A nanobody against a Tateyamaria 2OG-Fe(II) oxygenase

Let's begin with an arginine. It sits in a surface loop of our target, a 2OG-Fe(II) oxygenase from Tateyamaria, and all three CDR loops of our nanobody reach toward it. We will alter this binder mutation by mutation, comparing each mutant with the best design so far, which we call the baseline. Every structure and outcome here is computed, and nothing has been measured in the laboratory.

Here is the target: MDHIIDLDRYPLHMPHSADWEALVAQCKAGLARDGLFNLPGFMQPTALADVLEHVHPRMETESFHHRRAHNIYFKDAVEGLAPDDPALKKVETANHTLCHDQMRGTALDHLYLWPEFATFLAAVMDKPQLFTMDDALAGLNVLEYRPGEALNWHFDRSIFTTTLLLQEASAGGHFEYVKDLRSEDDPNHAGIADLLEGRIAPTTLIQSAGTLNVFLGLNTAHRVSTVGPGTSRIVAVLSHYDSPGRAFTAEEQMGFFGRVA

And here is the starting nanobody: QVQLVESGGGLVQSGDSLRLSCTASGRPFSEFEMGWYRQAPGKRRELVADITFRGKANYADSVKGRFTISRDNTKDTVYLQMNSLKPEDTAVYYCNAITDIFSFEYWGKGTQVTVSS

Here is the predicted structure of the unmutated complex.
């Protein structure tokens, strides 16, 4: 794993060591303060280059062009909003996706299946254990956002999301967010309208390739801004859950990935 | 395959009560956010109530105080208790489920509720 991950900076291989405990505490502080944490240079440059050599030709011939029109709520109707509220207007999210079965044997696959990675995430998230998905297509997914494509404003329905940036866009294509824009007791429709209408500015996260990002997407509004001309954005999503056996149905695989496996 | 099966619709008089049920199968029920929508003839489908994974309920203004949504995770079932029914509540009522990952959405076939004056 030392040829894939910078273990000198990020000693995930040494659970409960002094350095490991310090890293966990730092990551927890970042989650509390910012709603996310970033580990720059997490993936070794040579491993990252090998992953991109695998990904680039497959994006041209084997990826699924994912398109979905949605609003920030992923709902047609929301309590307290009129049916024609501007926040309910659907906007397209689009990317090109490679699935886990297309990433087998890569440094990303080794990282995703590495037990110490799940142990580290569990410690940071105050969970006794975390599990990878039990699905041939989901769990580890690589998403390319090409010029003109974006991931539009939304909240997740899961507590946290883990990403690894593989390739920076030349223009645009940045992770943008507003921490705690809503809560369980306060949907904050006015604050969401302010964001969508440009009356408040989100935080823009500038990341270098090889950066691990973990963020609390349930109550953090977030997006990937439209990718401008030039190089595309490529990001890996690594999905972990607090129970084993999470999988998609055949209908869900077809809907999200355009095929069943 | 995920399936949502509604029951409990019917014809009732103004002021009566009905209880709708929706049983979900095909995935662990705890992975769903559940909801009830309704569609009257010539109208858009509208939210009636929804309930989160953790049991937080939300209601349309038109039904607040009259309707109650609840879930029983041991029976894989969501309920809509509809009290003080009005002719304006006449619609086909649809069960809705949204998964906790990628927000994949499922719909039931609907159950008719008719409230006569």
């Amino acid at each position: 794993m030392d040829h894939i991950i910078d273990l000198d900076r990020y000693p995930l291989h040494m659970p409960h060591s002094a350095d490991w405990e310090a890293l966990v505490a730092q990551c927890k502080a970042g989650l509390a303060r910012d709603g996310l944490f970033n580990l720059p240079g997490f993936m070794q440059p040579t491993a990252l280059a090998d992953v991109l050599e695998h990904v680039h030709p497959r994006m041209e011939t084997e990826s699924f062009h994912h398109r979905r029109a949605h609003n920030i709520y992923f709902k047609d109707a929301v309590e307290g909003l009129a049916p024609d509220d501007p926040a309910l207007k659907k906007v397209e999210t689009a990317n090109h996706t490679l699935c886990h079965d297309q990433m087998r044997g890569t440094a990303l696959d080794h990282l995703y299946l590495w037990p110490e990675f799940a142990t580290f995430l569990a410690a940071v998230m105050d969970k006794p254990q975390l599990f990878t998905m039990d699905d041939a297509l989901a769990g580890l997914n690589v998403l390319e956002y090409r010029p003109g494509e974006a991931l539009n404003w939304h909240f997740d329905r899961s507590i946290f999301t883990t990403t690894l940036l593989l390739q920076e866009a030349s223009a645009g294509g940045h992770f943008e967010y507003v921490k705690d824009l809503r809560s369980e007791d306060d949907p904050n429709h006015a604050g969401i309208a302010d964001l969508l209408e440009g009356r408040i500015a989100p935080t823009t996260l500038i990341q270098s390739a090889g950066t691990l990002n973990v963020f609390l997407g349930l109550n953090t509004a977030h997006r990937v801004s439209t990718v401008g001309p030039g190089t595309s954005r490529i990001v890996a999503v690594l999905s972990h859950y607090d129970s084993p056996g999470r999988a998609f149905t055949a209908e869900e695989q077809m809907g999200f990935f355009g095929r069943v496996a | 395959q995920v399936q949502l099966v509604e029951s409990g619709g019917g014809l009732v008089q103004s002021g009566d009560s009905l209880r709708l049920s929706c049983t979900a199968s095909g995935r662990p029920f705890s992975e769903f956010e559940m909801g009830w929508y309704r569609q009257a003839p010539g109208k858009r489908r509208e939210l009636v109530a929804d309930i989160t994974f953790r049991g937080k309920a939300n209601y349309a203004d038109s039904v607040k105080g009259r309707f109650t949504i609840s879930r029983d995770n041991t029976k894989d079932t969501v309920y809509l208790q509809m009290n003080s029914l009005k002719p304006e509540d006449t619609a086909v009522y649809y069960c809705n489920a949204i998964t906790d990952i990628f927000s994949f959405e499922y719909w039931g076939k609907g159950t008719q509720v008719t409230v006569s004056s």

Numbering runs sequentially along each chain, with no antibody scheme. Our arginine is the target's R157. The site around it includes the basic K75 and R246, the aromatic Y241, F248 and F256, and the acidic E79, E184 and E252. Mutations always refer to the binder.

We start with D50V in CDR2, where the aspartate forms a salt bridge with the target's K75. For this mutant, predicted affinity falls relative to the baseline. No reliable bound structure emerges, so we have no new contacts to inspect. Valine cannot pair with a lysine's charge, which plausibly accounts for the loss.

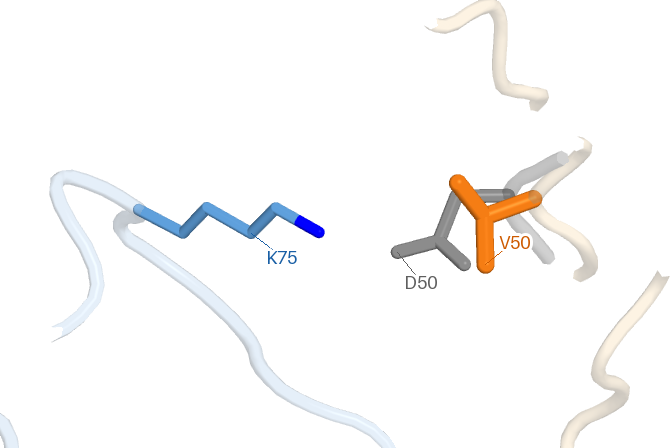
D50V beside the target's K75, with the old side chain in gray, the new one in orange and target residues in blue. Dashes in these pictures mark polar contacts in a single prediction; the text counts only contacts that most of the models share.

Next comes I98W in CDR3. The isoleucine rests against the target's K75 and R157. With I98W, the modelled association seems to deteriorate, and the binder's position becomes uncertain. A compact aliphatic group can nestle against the carbon stems of those basic residues, whereas an indole may be too large.

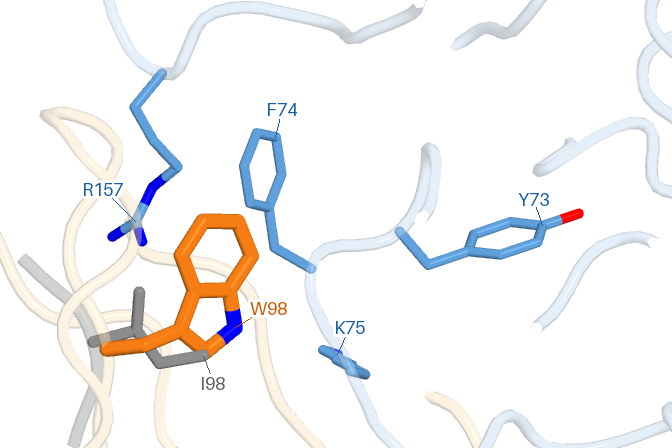
I98W with the target's Y73, F74, K75 and R157.

Now take Y106L, at the end of CDR3. The tyrosine lies against the target's helical E252 and hydrogen bonds to it. In predicted binding, Y106L underperforms the baseline, again without a trustworthy complex. Leucine stays hydrophobic but gives up both the flat ring and the hydroxyl, and either could matter.

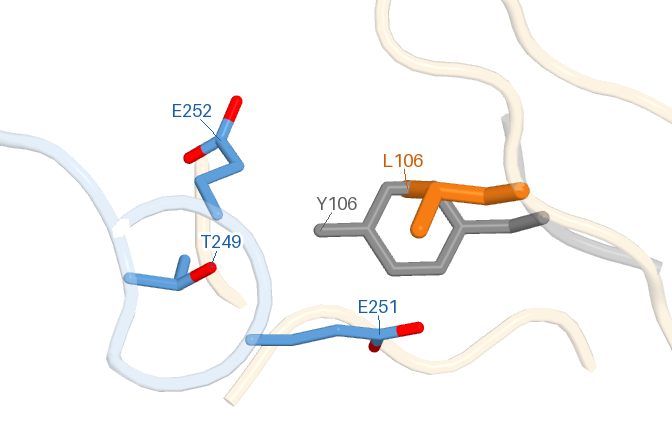
Y106L with the target's T249, E251 and E252.

Y106E replaces that same tyrosine, the partner of E252, with an acid. When it is applied, binding should weaken, according to the prediction. The binder finds no convincing placement. Besides losing the ring, we are probably bringing a negative charge up to a negative patch.

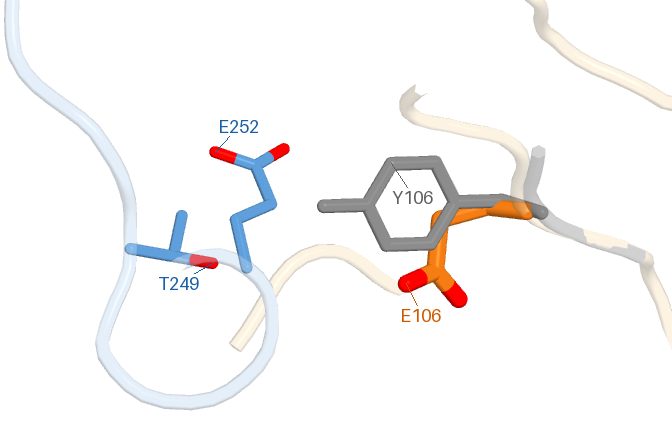
Y106E, laid onto the earlier design's pose, with the target's T249 and E252.

Consider F104R, also in CDR3, where the phenylalanine sits against the target's E252 and F256. This mutant's predicted engagement with the target likely fades, and its binding geometry is unresolved. An arginine could in principle pair with the glutamate, but the result suggests that a nonpolar ring against this helix is worth more.

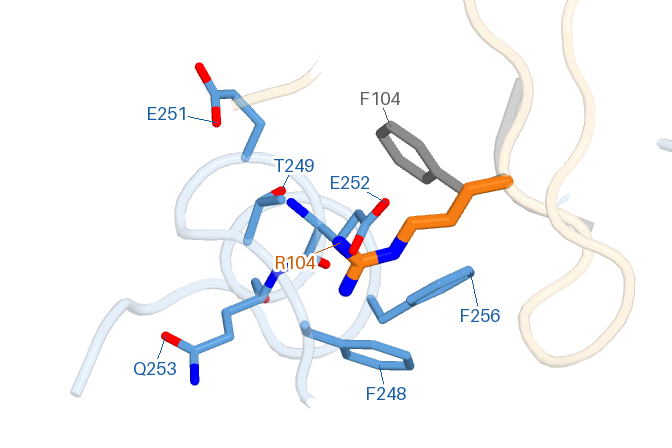
F104R, laid onto the earlier design's pose, with the target's F248, T249, E251, E252, Q253 and F256.

In I101F we enlarge a CDR3 isoleucine that touches the target's Y241 and F248. Given I101F, we would expect binding that is essentially unaltered. The ring keeps those neighbours and also reaches R246, while the binder's R27 no longer sits near that like charge. Apparently there is room for a larger hydrophobe but little reward, and we keep isoleucine.

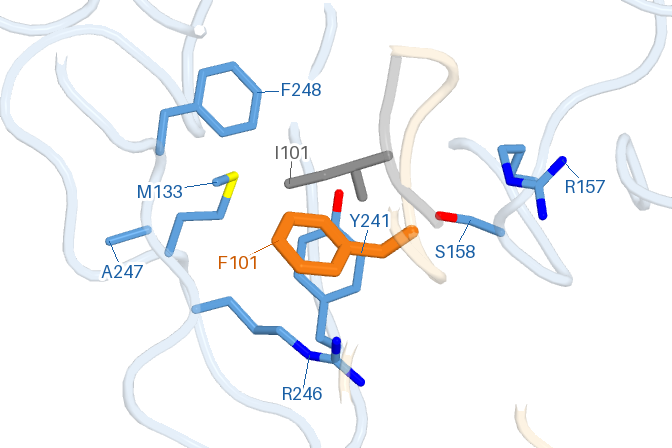
I101F with the target's M133, R157, S158, Y241, R246, A247 and F248.

E31D shortens a CDR1 glutamate that leans on the target's R246 and forms a salt bridge with it. Predicted affinity stays about level with the baseline. Aspartate retains the salt bridge without the packing, and the binder's I98 slips away from R157. The charge seems to count for more than the length, and the baseline is still our starting design.

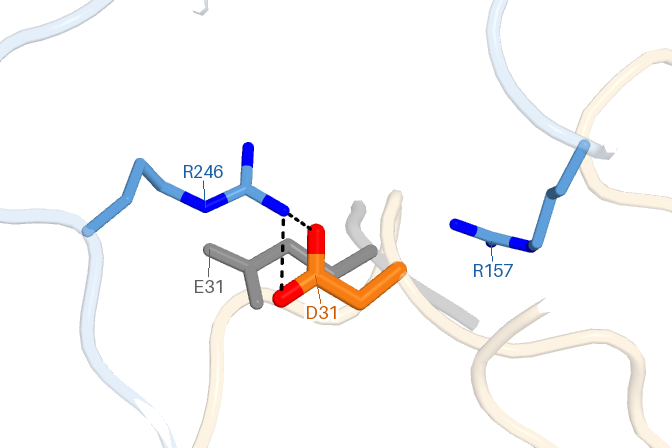
E31D with the target's R157 and R246.

D100E lengthens an acid in CDR3. The aspartate forms a salt bridge with the target's R246, and its backbone hydrogen bonds to the backbone of S158. With D100E, the modelled association seems to improve. Glutamate keeps the salt bridge, trades the backbone pairing for a different hydrogen bond to S158, and settles against R157, S158 and Y241. The extra methylene probably lets it fill this space while still reaching the charge. The binder's R27 also moves clear of R246, though that happened in I101F without benefit. D100E becomes the baseline.

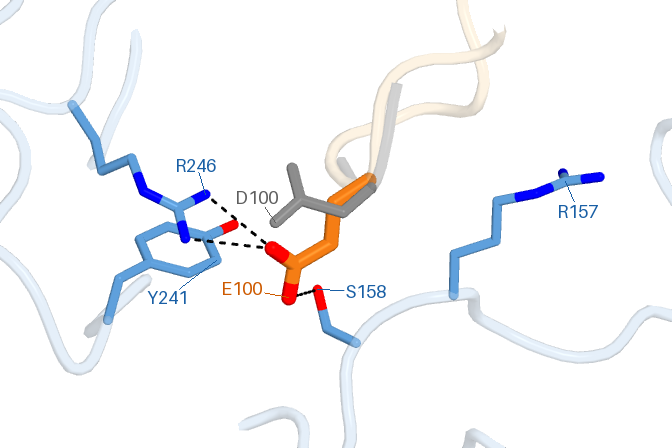
D100E with the target's R157, S158, Y241 and R246.

On that background, D50F puts a ring in place of the aspartate paired with the target's K75. Its predicted binding underperforms the baseline. The phenylalanine only grazes K75 and E79, and a new hydrogen bond from the binder's Y37 to the backbone of the target's A77 evidently does not compensate. Valine and phenylalanine differ greatly in size, so the missing charge is the simplest explanation for both.

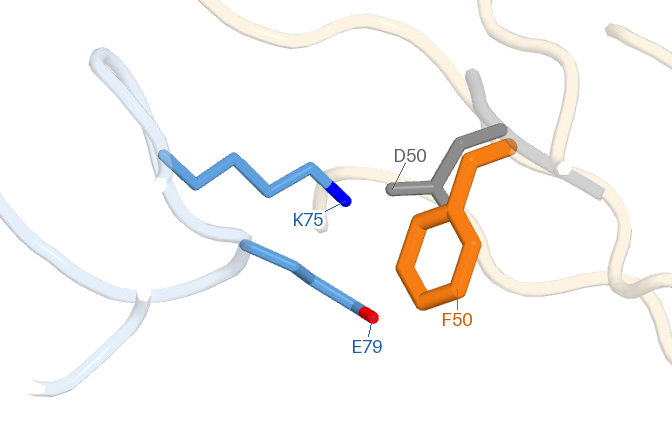
D50F with the target's K75 and E79.

S103G removes a small CDR3 side chain. The serine touches the target's F74 and R157 and hydrogen bonds to R157, while its backbone bonds to R68. When S103G is applied, the computed interaction should weaken. Glycine makes only glancing contact with R68, R157 and F256, and the whole binder shifts, gaining some contacts and losing others. Among the gains is a hydrogen bond from its Y106 to the target's T249. The serine's hydrogen bonds may help hold the loop in register, and glycine also adds flexibility.

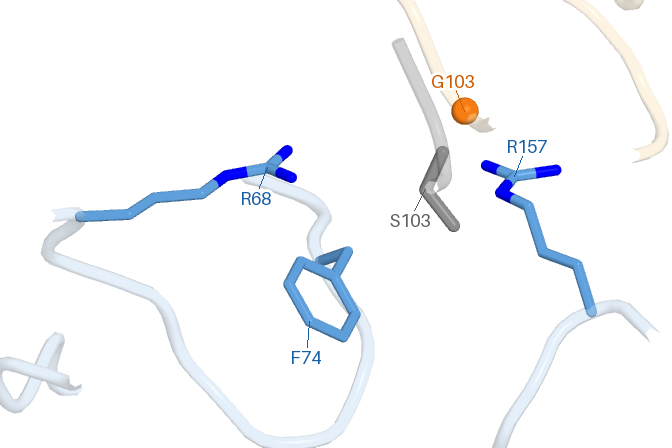
S103G with the target's R68, F74 and R157.

Y106Q offers a neutral amide in place of the tyrosine that lies on the target's E252 and hydrogen bonds to it. Predicted engagement likely fades, and by a wide margin, with no dependable complex to examine. Glutamine can donate a hydrogen bond and has no charge, so repulsion cannot be the general explanation at this position. Leucine, glutamate and glutamine all lack the aromatic ring that carries the hydroxyl into place, and that is probably what they miss.

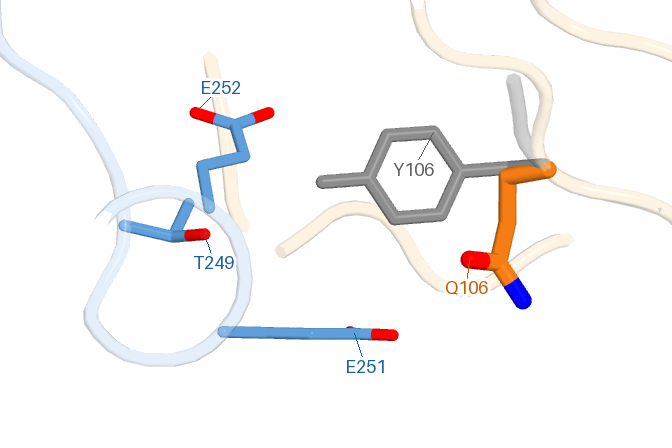
Y106Q, laid onto the earlier design's pose, with the target's T249, E251 and E252.

R27K exchanges one base for another in CDR1. The arginine forms a salt bridge with the target's E252 and a hydrogen bond to the backbone of A247. Given R27K, we would expect binding that is greatly improved. Lysine preserves both interactions and also lies against E252. Elsewhere, the binder's Y106 gains a hydrogen bond to T249, while its Y37 and L47 lose touch with the target's A77 and E79, respectively. The slimmer side chain may fit better here, although these modest changes do not fully explain so large an effect. The baseline now carries R27K/D100E.

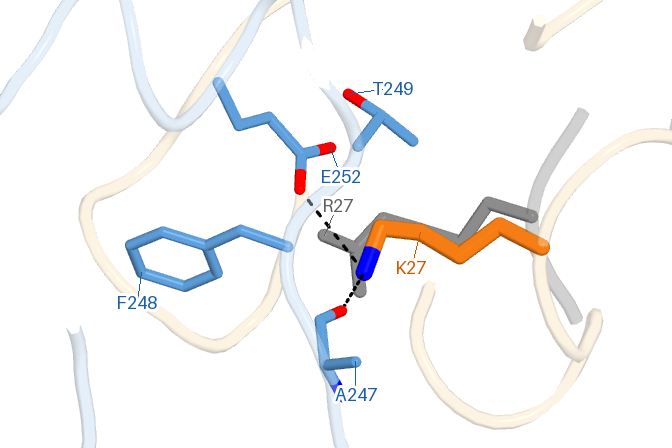
R27K with the target's A247, F248, T249 and E252.

K56R makes the reverse exchange in CDR2, where the lysine rests on the target's E184. For this mutant, predicted affinity falls steeply. Arginine scarcely meets E184. In CDR3, the binder's I101 loses the target's M133 and F248, and its F102 loses F257, although its K64 gains packing against E79. Perhaps the broader side chain disturbs how the binder sits, loosening hydrophobic contacts some distance away. Notice that keeping the charge does not guarantee keeping the fit.

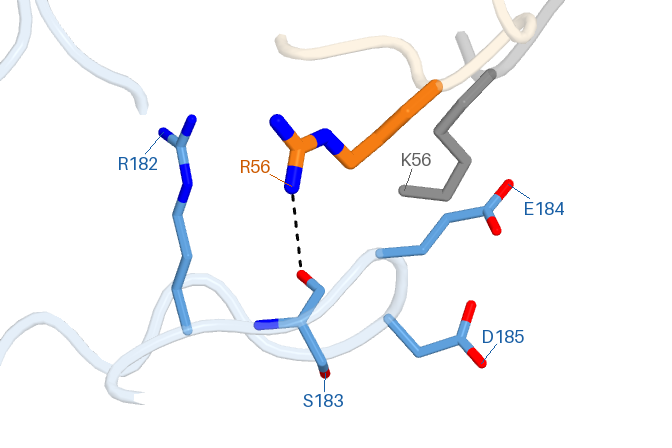
K56R with the target's R182, S183, E184 and D185.

F102M changes a CDR3 phenylalanine that sits among the target's F248, F256 and F257, with its backbone hydrogen bonded to R68. With F102M, the modelled association seems to improve. Methionine keeps the backbone bond and the contacts with F248 and F256, but lets go of F257. Since no contact is gained, the reason is not evident, though a flexible chain may adapt to these rings more comfortably. We carry F102M into the baseline.

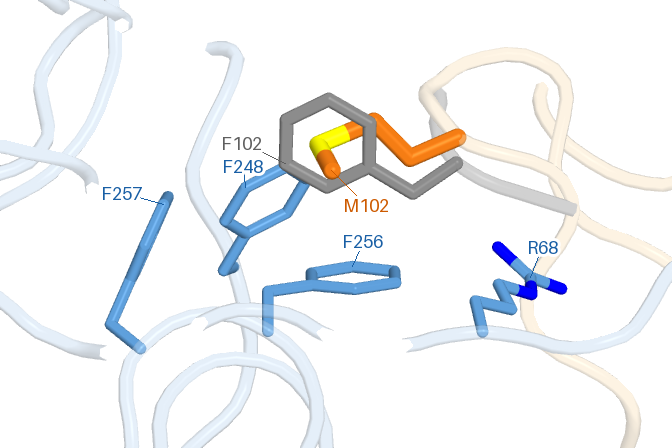
F102M with the target's R68, F248, F256 and F257.

S103P places proline where the serine touches the target's F74, hydrogen bonds to R157 and meets R68 through its backbone. In predicted binding, S103P underperforms the baseline by a long way. Proline keeps the backbone bond and rests against F74 and R157, but the hydrogen bond to R157 is gone. Despite some gains elsewhere, the binder's F53 leaves R157, its I98 leaves K75, and its E100 loses the hydrogen bond to S158. Both glycine and proline remove the hydroxyl and change the backbone's preferences, so either effect could be responsible.

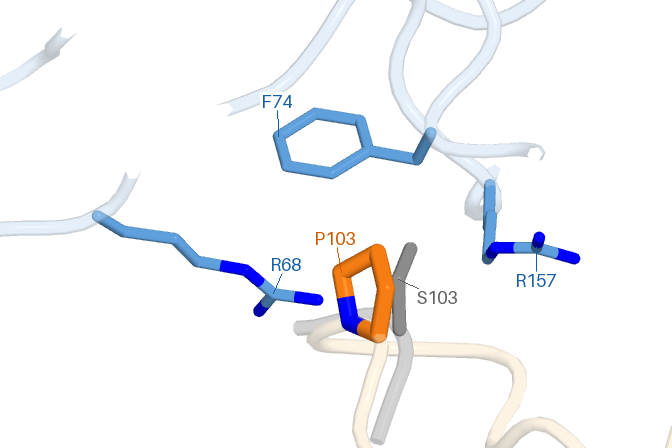
S103P with the target's R68, F74 and R157.

That leaves R27K/D100E/F102M as our best design, with a confidently modelled interface and predicted binding far better than at the start.

Here is its sequence: QVQLVESGGGLVQSGDSLRLSCTASGKPFSEFEMGWYRQAPGKRRELVADITFRGKANYADSVKGRFTISRDNTKDTVYLQMNSLKPEDTAVYYCNAITEIMSFEYWGKGTQVTVSS

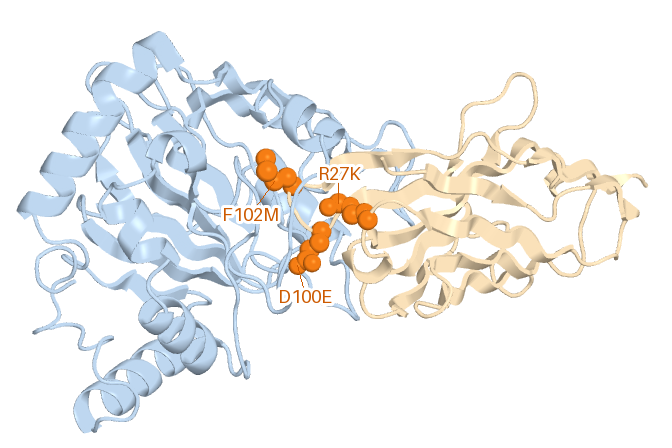
The whole final complex, with the target in pale blue, the binder in pale orange, and the side chains changed by R27K/D100E/F102M as orange spheres.

So what does this target want from a binder? The predictions favor acids facing its basic residues: aspartate at binder position 50 for K75, and glutamate at 100 and either acid at 31 for R246. The binder's E33 also pairs with K75 and R157, though we never vary it. Around R157, they favor a compact isoleucine at 98 and serine at 103.

Against the target's aromatic patch, the predictions favor hydrophobic side chains: isoleucine or phenylalanine at 101, methionine at 102 and phenylalanine at 104. The target's E252 is best served by lysine at 27 and tyrosine at 106, and its E184 by lysine at 56.

They argue against hydrophobes at 50, tryptophan at 98, arginine at 56 or 104, glycine or proline at 103, and giving up the tyrosine at 106. Above all, they favor keeping each position's chemical character while adjusting its length and shape, and checking even the most conservative swap.